How does a small protein hold on to the exposed edge of a β-strand? The edge offers backbone hydrogen bonds, but its side chains mix greasy patches with charges, and a partner has to accommodate both. That is the problem posed by this site on a bacterial ABC-type transport auxiliary lipoprotein component domain-containing protein.

Target sequence: MRKMTKVFLCALPVLASGCSFSNPNVVLSDNIRTVKINAFSNKTVLYGLEDKLFQKLNDALMEDGRLVPASANADALLIGDITRYELIPLSFDANGVVEEYKLWIEADLRFTETATGKALCEESSIPIDVRYNPPGSTRPGAIIETEQNAQDRAIDELVSEIVYLLLRNR

Starting minibinder, 84 residues: RLEALLITAAARAFFRFREEQKAKGGSLKVAREIVRVDDDGDVEDYRVDLNLDENSFSFVSPDGRYRSYYVYQDGDRFYLEERQ

Predicted structure:
């Protein structure tokens, strides 16, 4: 039973037959191929996050291909809110200048099947944080970024999480 | 953005208070200070509680929530961690 290297083992004692247990995905994938994406509502005071998210989310879904953005007659609808934007100082140098920030974004989403109104996915308070070192940081090994670049990275991570959530059981 | 400016101002007030007590062999371990935050010309004052025994500061944030941060020092750098 034991193979020679079980680095991550948990698991694979049974690769015997049954090769294809998979698949609820087949049923869901066949029924839902297109999504109408509305721009997320922005409940924060920082302009433009919803536009970045909309653009990047559309691009990511088109690149993935399993769920394609459509403007009308879509199989599903994705709506959501950006509910929190915070920039939190994490550390300072000896002169009291910030050396590291945490950039924190939260969002809600609801993904519904158009034909039935059924919620396919509903998540609240999806948290994304990234750390960055602002200009002027002297932290060894730091990659210096503007807040705007850090926002782009945080939105990229949020997009990845949304795509995962939309497709994890499909 | 206003919250980040407030946290920064509060942390600087904490460091200033700590250094002042060190310099005079100080006996005060707590203080309540007013910090001024200027967000693009929109100036507001906030009350900040400073505690040298706990290495913390706290305030009521712009959204009305009570927030507290612990201050850790490693060499010449200071780190913040929000108290749960």
């Amino acid at each position: 039973m034991r193979k020679m290297t079980k680095v991550f083992l948990c698991a694979l004692p049974v690769l015997a037959s049954g090769c294809s247990f998979s698949n609820p995905n087949v049923v869901l994938s066949d029924n839902i191929r297109t999504v109408k994406i509305n721009a997320f509502s922005n409940k924060t005071v920082l302009y433009g996050l919803e536009d970045k998210l909309f653009q990047k989310l559309n691009d990511a879904l088109m690149e993935d291909g399993r769920l394609v953005p459509a403007s009308a007659n879509a199989d599903a609808l994705l709506i959501g809110d950006i509910t929190r934007y915070e920039l939190i100082p994490l550390s300072f140098d000896a002169n009291g200048v910030v050396e590291e920030y945490k950039l924190w974004i939260e969002a809600d989403l609801r993904f519904t099947e158009t034909a039935t109104g059924k919620a396919l996915c509903e998540e609240s308070s999806i948290p994304i944080d990234v750390r960055y070192n602002p200009p002027g940081s002297t932290r060894p090994g730091a990659i210096i970024e503007t807040e705007q670049n850090a926002q782009d990275r945080a939105i990229d991570e949020l997009v990845s999480e949304i795509v995962y959530l939309l497709l994890r059981n499909r | 953005r206003l919250e980040a400016l407030l946290i920064t101002a509060a942390a600087r007030a904490f460091f200033r208070f700590r250094e002042e007590q060190k310099a005079k062999g100080g006996s005060l371990k707590v203080a309540r200070e007013i910090v001024r935050v200027d967000d693009d010309g929109d100036v507001e004052d906030y009350r900040v509680d400073l505690n040298l025994d706990e290495n913390s500061f706290s305030f009521v944030s712009p959204d009305g929530r009570y927030r507290s941060y612990y201050v850790y020092q490693d060499g010449d750098r200071f780190y913040l961690e929000e108290r749960q």

Nothing here is measured in a lab: the structures are computed, and each effect is judged by how a prediction model rates the interface.

The binder's fifth strand pairs with the target's backbone at L90 and F92, while its first helix lies against target residues L87, P89 and F92. Each mutant carries one swap and is compared with the template, the best design so far.

## Position 78

On the binder's pairing strand, F78 forms a backbone hydrogen bond with target F92 and rests against that residue. What does F to Y at position 78 do?

Result: The modelled interface is about the same, and the template keeps F78. Tyrosine preserves the hydrogen bond but loses the packing against F92, which suggests that the backbone pairing matters more here than that contact.

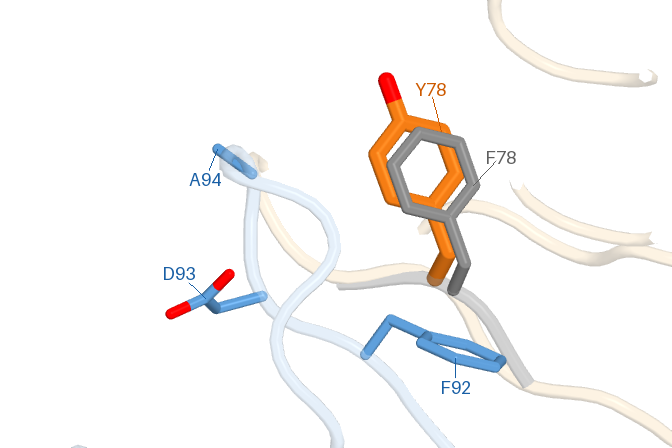
F to Y at position 78, with the old side chain in gray, the new one in orange and target residues F92, D93 and A94 in blue. Here and below, any dashes link polar atoms that lie close in one sampled model; the description keeps to bonds found in a majority of the models.

## Position 9

Binder A9 lies in the first helix and has no lasting contact with the target. Does the added bulk of A to L at position 9 matter?

Result: The predicted effect is neutral, so A9 stays. Leucine finds no stable partner on the target either, probably leaving its extra carbons nothing to contribute.

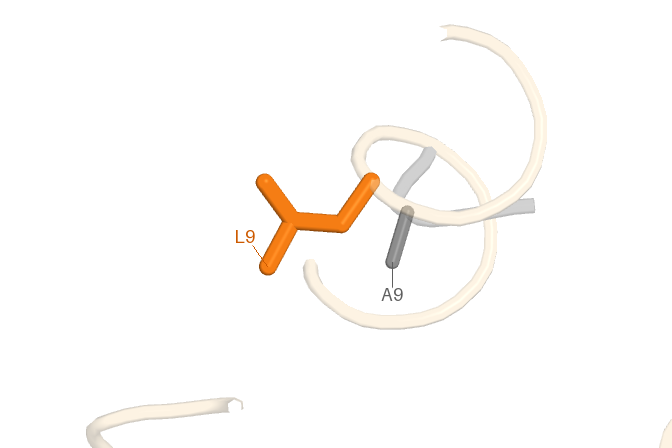
A to L at position 9, with no target residue near enough to be drawn.

## Position 79

Binder Y79, on the pairing strand, lies against target S91. What follows when Y to A at position 79 removes the ring?

Result: The modelled interface deteriorates, and Y79 is retained. The mutant cannot be placed on the target with confidence, so its contacts are unknown. The ring may supply packing that steadies the paired strands.

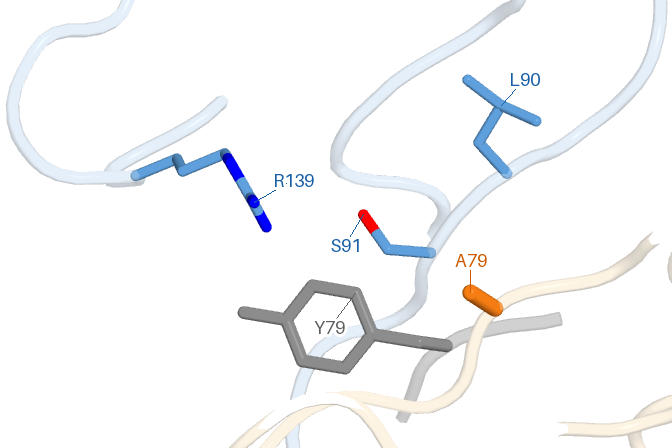
Y to A at position 79, beside target L90, S91 and R139.

## Position 77

Binder R77, on the same strand, touches target E99 and forms a salt bridge with it. How does Y in place of that charge, the swap R to Y at position 77, fare?

Result: Little changes overall, and the template keeps R77. Tyrosine loses the salt bridge but contacts target D93, E99 and R139. Binder Y79 also gains a hydrogen bond to R139, and binder R12 settles against target G96. These additions plausibly offset the lost charge pair.

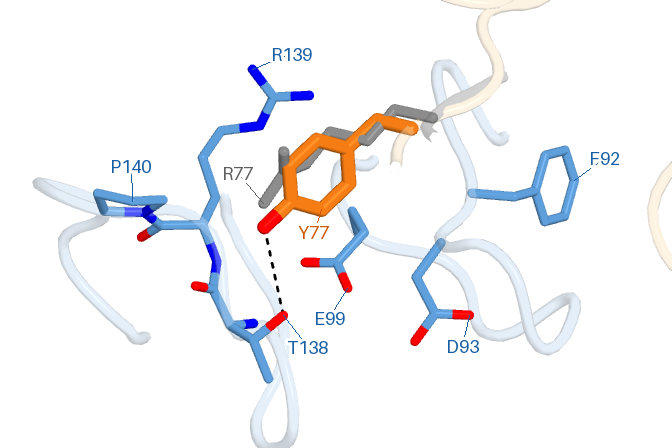
R to Y at position 77, among target residues including D93, E99 and R139.

## Position 7

From the first helix, binder I7 presses on the ring of target P89. What happens with the smaller side chain of I to A at position 7?

Result: The predicted effect is negative, and I7 stays. No reliable bound arrangement emerges. A methyl group is probably too short to provide the hydrophobic contact that seats the helix.

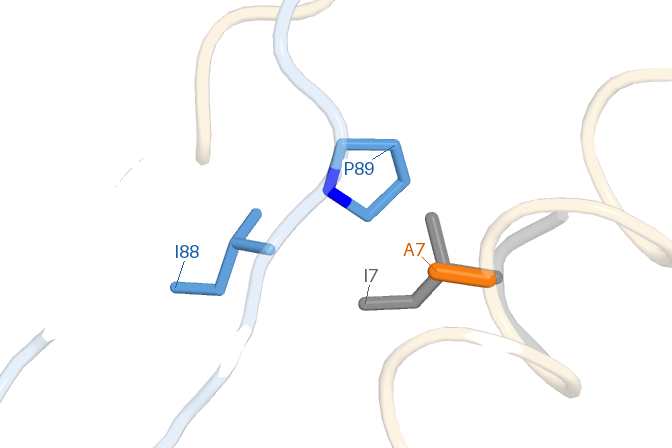
I to A at position 7, facing target I88 and P89.

## Position 15

Farther along that helix, binder F15 meets target F92. What comes of trading an aromatic ring for a charge, F to R at position 15?

Result: The modelled interface improves, and this mutant becomes the template. Arginine lies against target A94 and hydrogen-bonds to its backbone, while binder F78 gains contact with target G96. A long hydrogen-bond donor seems to suit this target loop, whose backbone oxygens a phenyl ring cannot satisfy.

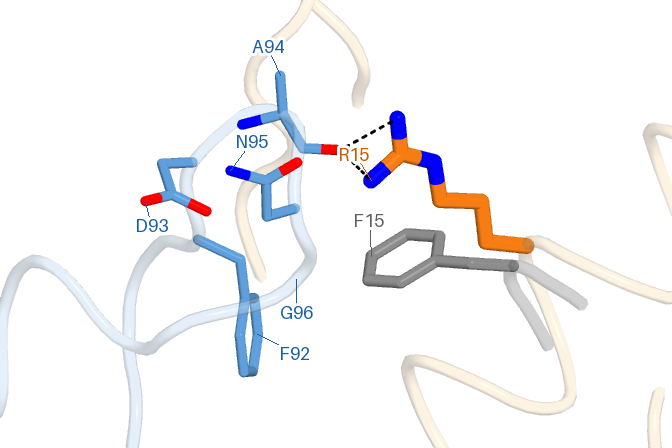
F to R at position 15, alongside the target stretch from F92 to G96.

## Position 80

Binder L80 pairs with the backbone of target L90 and leans on target F92. Does L to V at position 80, a shorter, β-branched side chain, make a difference?

Result: The modelled interface holds level, so L80 remains. Valine keeps both interactions and adds packing against L90. Its preference for strands may make up for its smaller size.

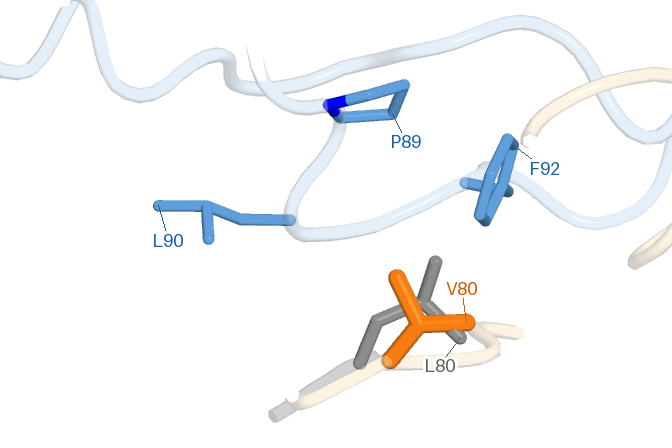
L to V at position 80, near target P89, L90 and F92.

## Position 15 again

The template's R15 touches target A94 and donates a hydrogen bond to its backbone. Serine is also a donor, so what does R to S at position 15 do?

Result: This swap has a negative predicted effect, and R15 is kept. Serine makes no lasting target contact, and binder F78 loses its contact with target G96. Polarity alone appears insufficient without the length to reach the loop.

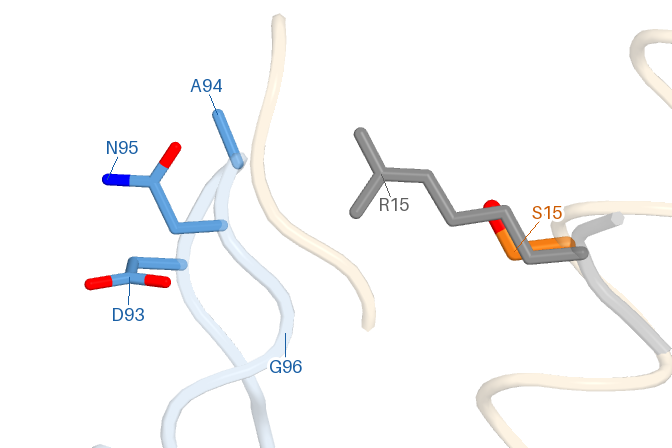
R to S at position 15, with target loop residues D93, A94, N95 and G96.

## Position 69

Binder Y69, in the fourth strand, only grazes target I88. What is the effect of removing its hydroxyl, Y to F at position 69?

Result: The predicted effect is positive, and F69 joins the template. Phenylalanine still only brushes I88, and binder A4 loses a contact with target P89, so the contacts do not explain the gain. A less polar ring may simply sit more comfortably near isoleucine.

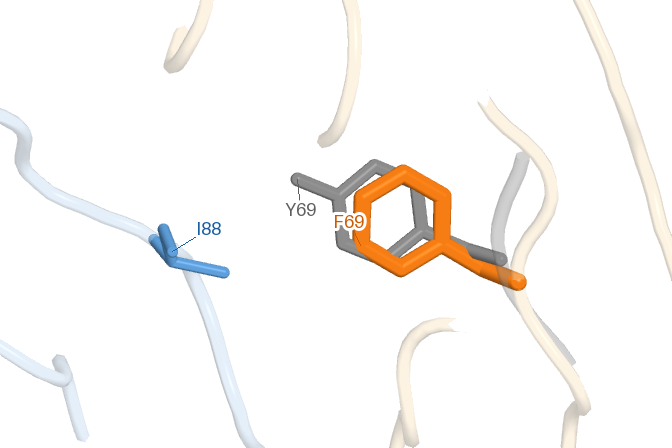
Y to F at position 69, next to target I88.

## Position 77 again

In the current template, R77 touches target F92 and E99, forms a salt bridge with E99 and hydrogen-bonds to target T138. How does the interface respond to R to L at position 77?

Result: It deteriorates in the model, and R77 stays. Leucine contacts target D93 and E99, and binder D76 gains a backbone hydrogen bond with target A94, but arginine's polar links are gone. Unlike arginine or tyrosine, leucine has no polar group to offer these acidic neighbours, a likely reason for the loss.

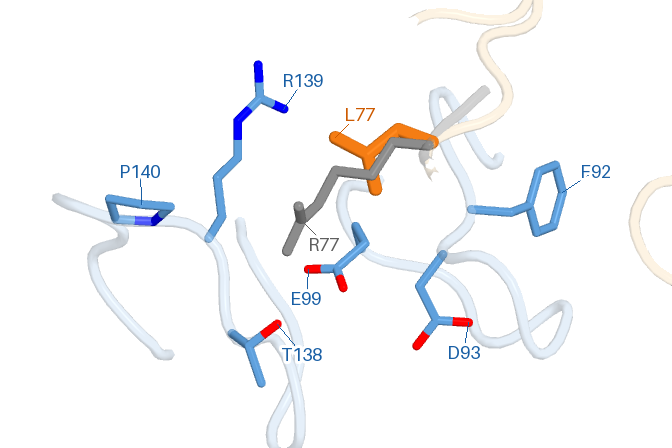
R to L at position 77, among target residues including D93, E99 and T138.

## Position 3

Binder E3, early in the first helix, sits close to another negative charge, target E86. What does E to L at position 3 bring?

Result: The modelled interface improves, and L3 is carried forward. Leucine rests against E86, and binder I7 and F69 both gain packing with target I88. Relief of charge repulsion probably lets the helix fit more snugly, although binder D63 now lies near E86.

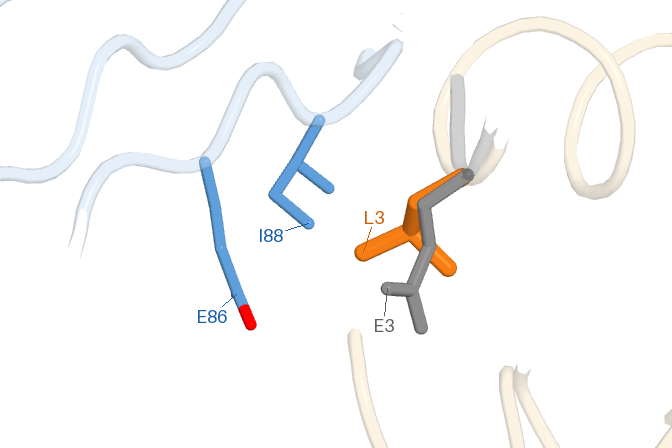
E to L at position 3, with the old binder laid onto the new pose beside target E86 and I88.

## Position 80 again

Binder L80 still pairs with target L90 and touches target F92. Does moving its branch point, L to I at position 80, matter?

Result: No clear effect is predicted, and the template keeps L80. Isoleucine retains those interactions and adds contact with target P89 and L90. Binder R15 and D76 gain interactions with target A94, while binder F69 loses its packing with target I88. A longer list of contacts need not mean a better interface.

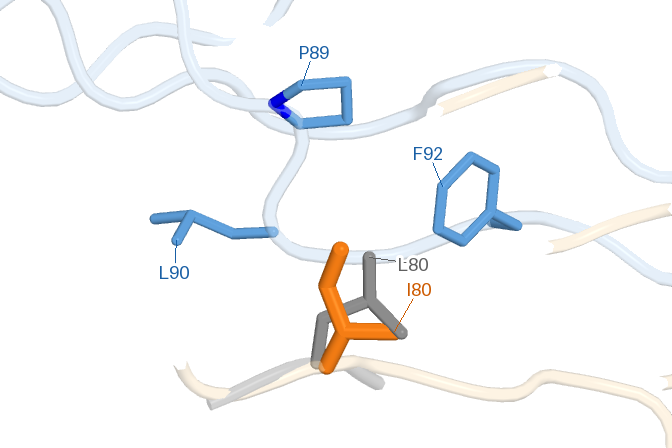
L to I at position 80, facing target P89, L90 and F92.

## Position 76

Binder D76, in the loop before the pairing strand, touches target A94. What happens with a longer, uncharged side chain, D to Q at position 76?

Result: The mutant ranks about level with the template, so D76 stays. Glutamine keeps the contact and adds a backbone hydrogen bond with A94. That bond also appears in some designs with aspartate, so it probably depends little on this side chain.

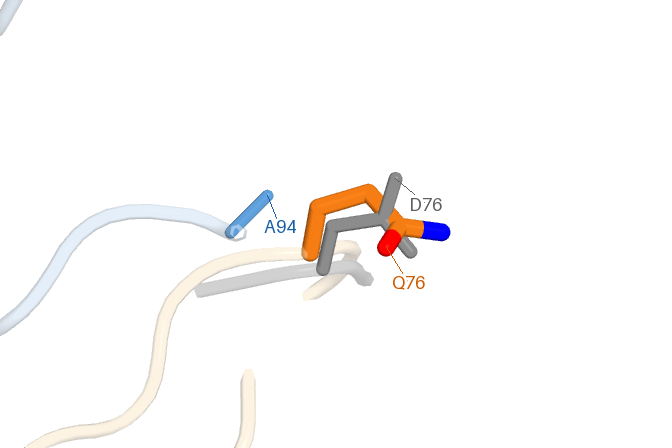
D to Q at position 76, beside target A94.

## Position 60

Binder V60, in the third strand, makes no persistent contact with the target. What does one more carbon do in V to I at position 60?

Result: The modelled interface is essentially unchanged, and V60 remains. Isoleucine does not engage the target either, which likely explains the indifference.

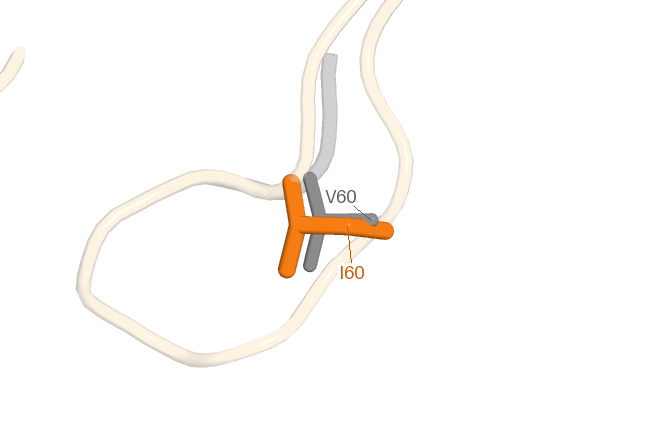
V to I at position 60, with no target residue within drawing distance.

## Another swap at position 80

Binder L80 rests its branched side chain on target F92 while its backbone bonds to target L90. How does an unbranched one, L to M at position 80, compare?

Result: The predicted effect is negative, and L80 is retained. Methionine keeps both interactions and reaches target P89, and binder D76 gains a backbone bond with target A94, so the contacts do not account for the decline. A flexible chain may be costlier to hold in place than branched leucine, valine or isoleucine.

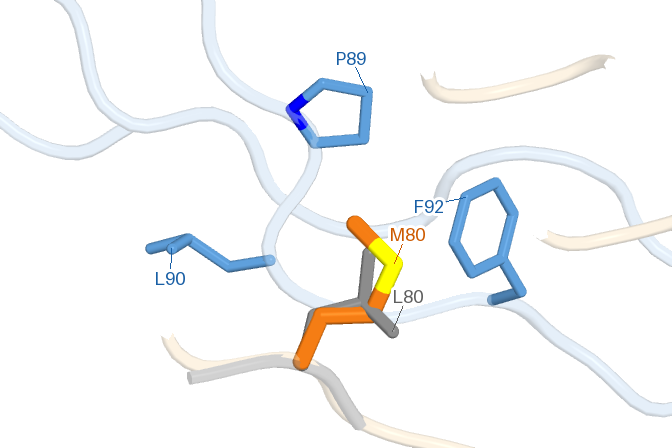
L to M at position 80, against target P89, L90 and F92.

## The best design

The best design combines E to L at position 3, F to R at position 15 and Y to F at position 69. Its interface is confidently predicted and ranks far above that of the starting design.

Final sequence: RLLALLITAAARAFRRFREEQKAKGGSLKVAREIVRVDDDGDVEDYRVDLNLDENSFSFVSPDGRYRSFYVYQDGDRFYLEERQ

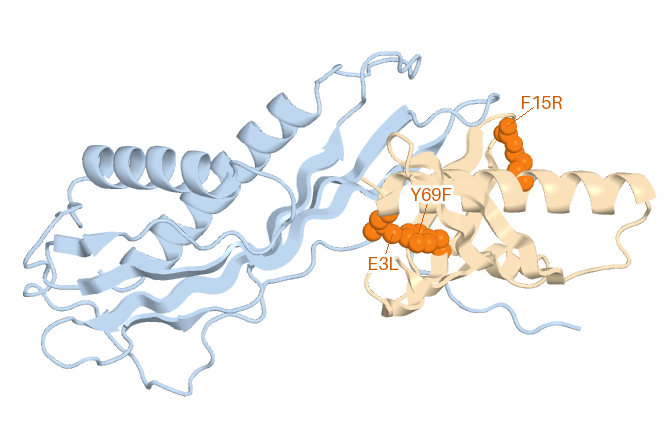
The whole final complex, with the target in pale blue, the binder in pale orange and the side chains that differ from the start as orange spheres.

## What this target wants

The predictions favor a binder strand that pairs with target F92 and L90 through positions 78 and 80. Along it, they favor F or Y at 78, tyrosine over alanine at 79, and a branched hydrophobic residue at 80. Position 77, near target D93 and E99, does best with a large side chain bearing a polar group, R or Y.

On the binder's helix, the predictions favor leucine at 3 beside target E86, isoleucine at 7 against target I88 and P89, and a long donor such as arginine at 15 to reach the backbone of target A94. Nearby, phenylalanine is preferred to tyrosine at binder position 69. The swaps tried at 9, 60 and 76 make little difference.

The choices predicted to be worth avoiding are an acid at 3, alanine at 7 or 79, a short or purely aromatic side chain at 15, leucine at 77 and methionine at 80.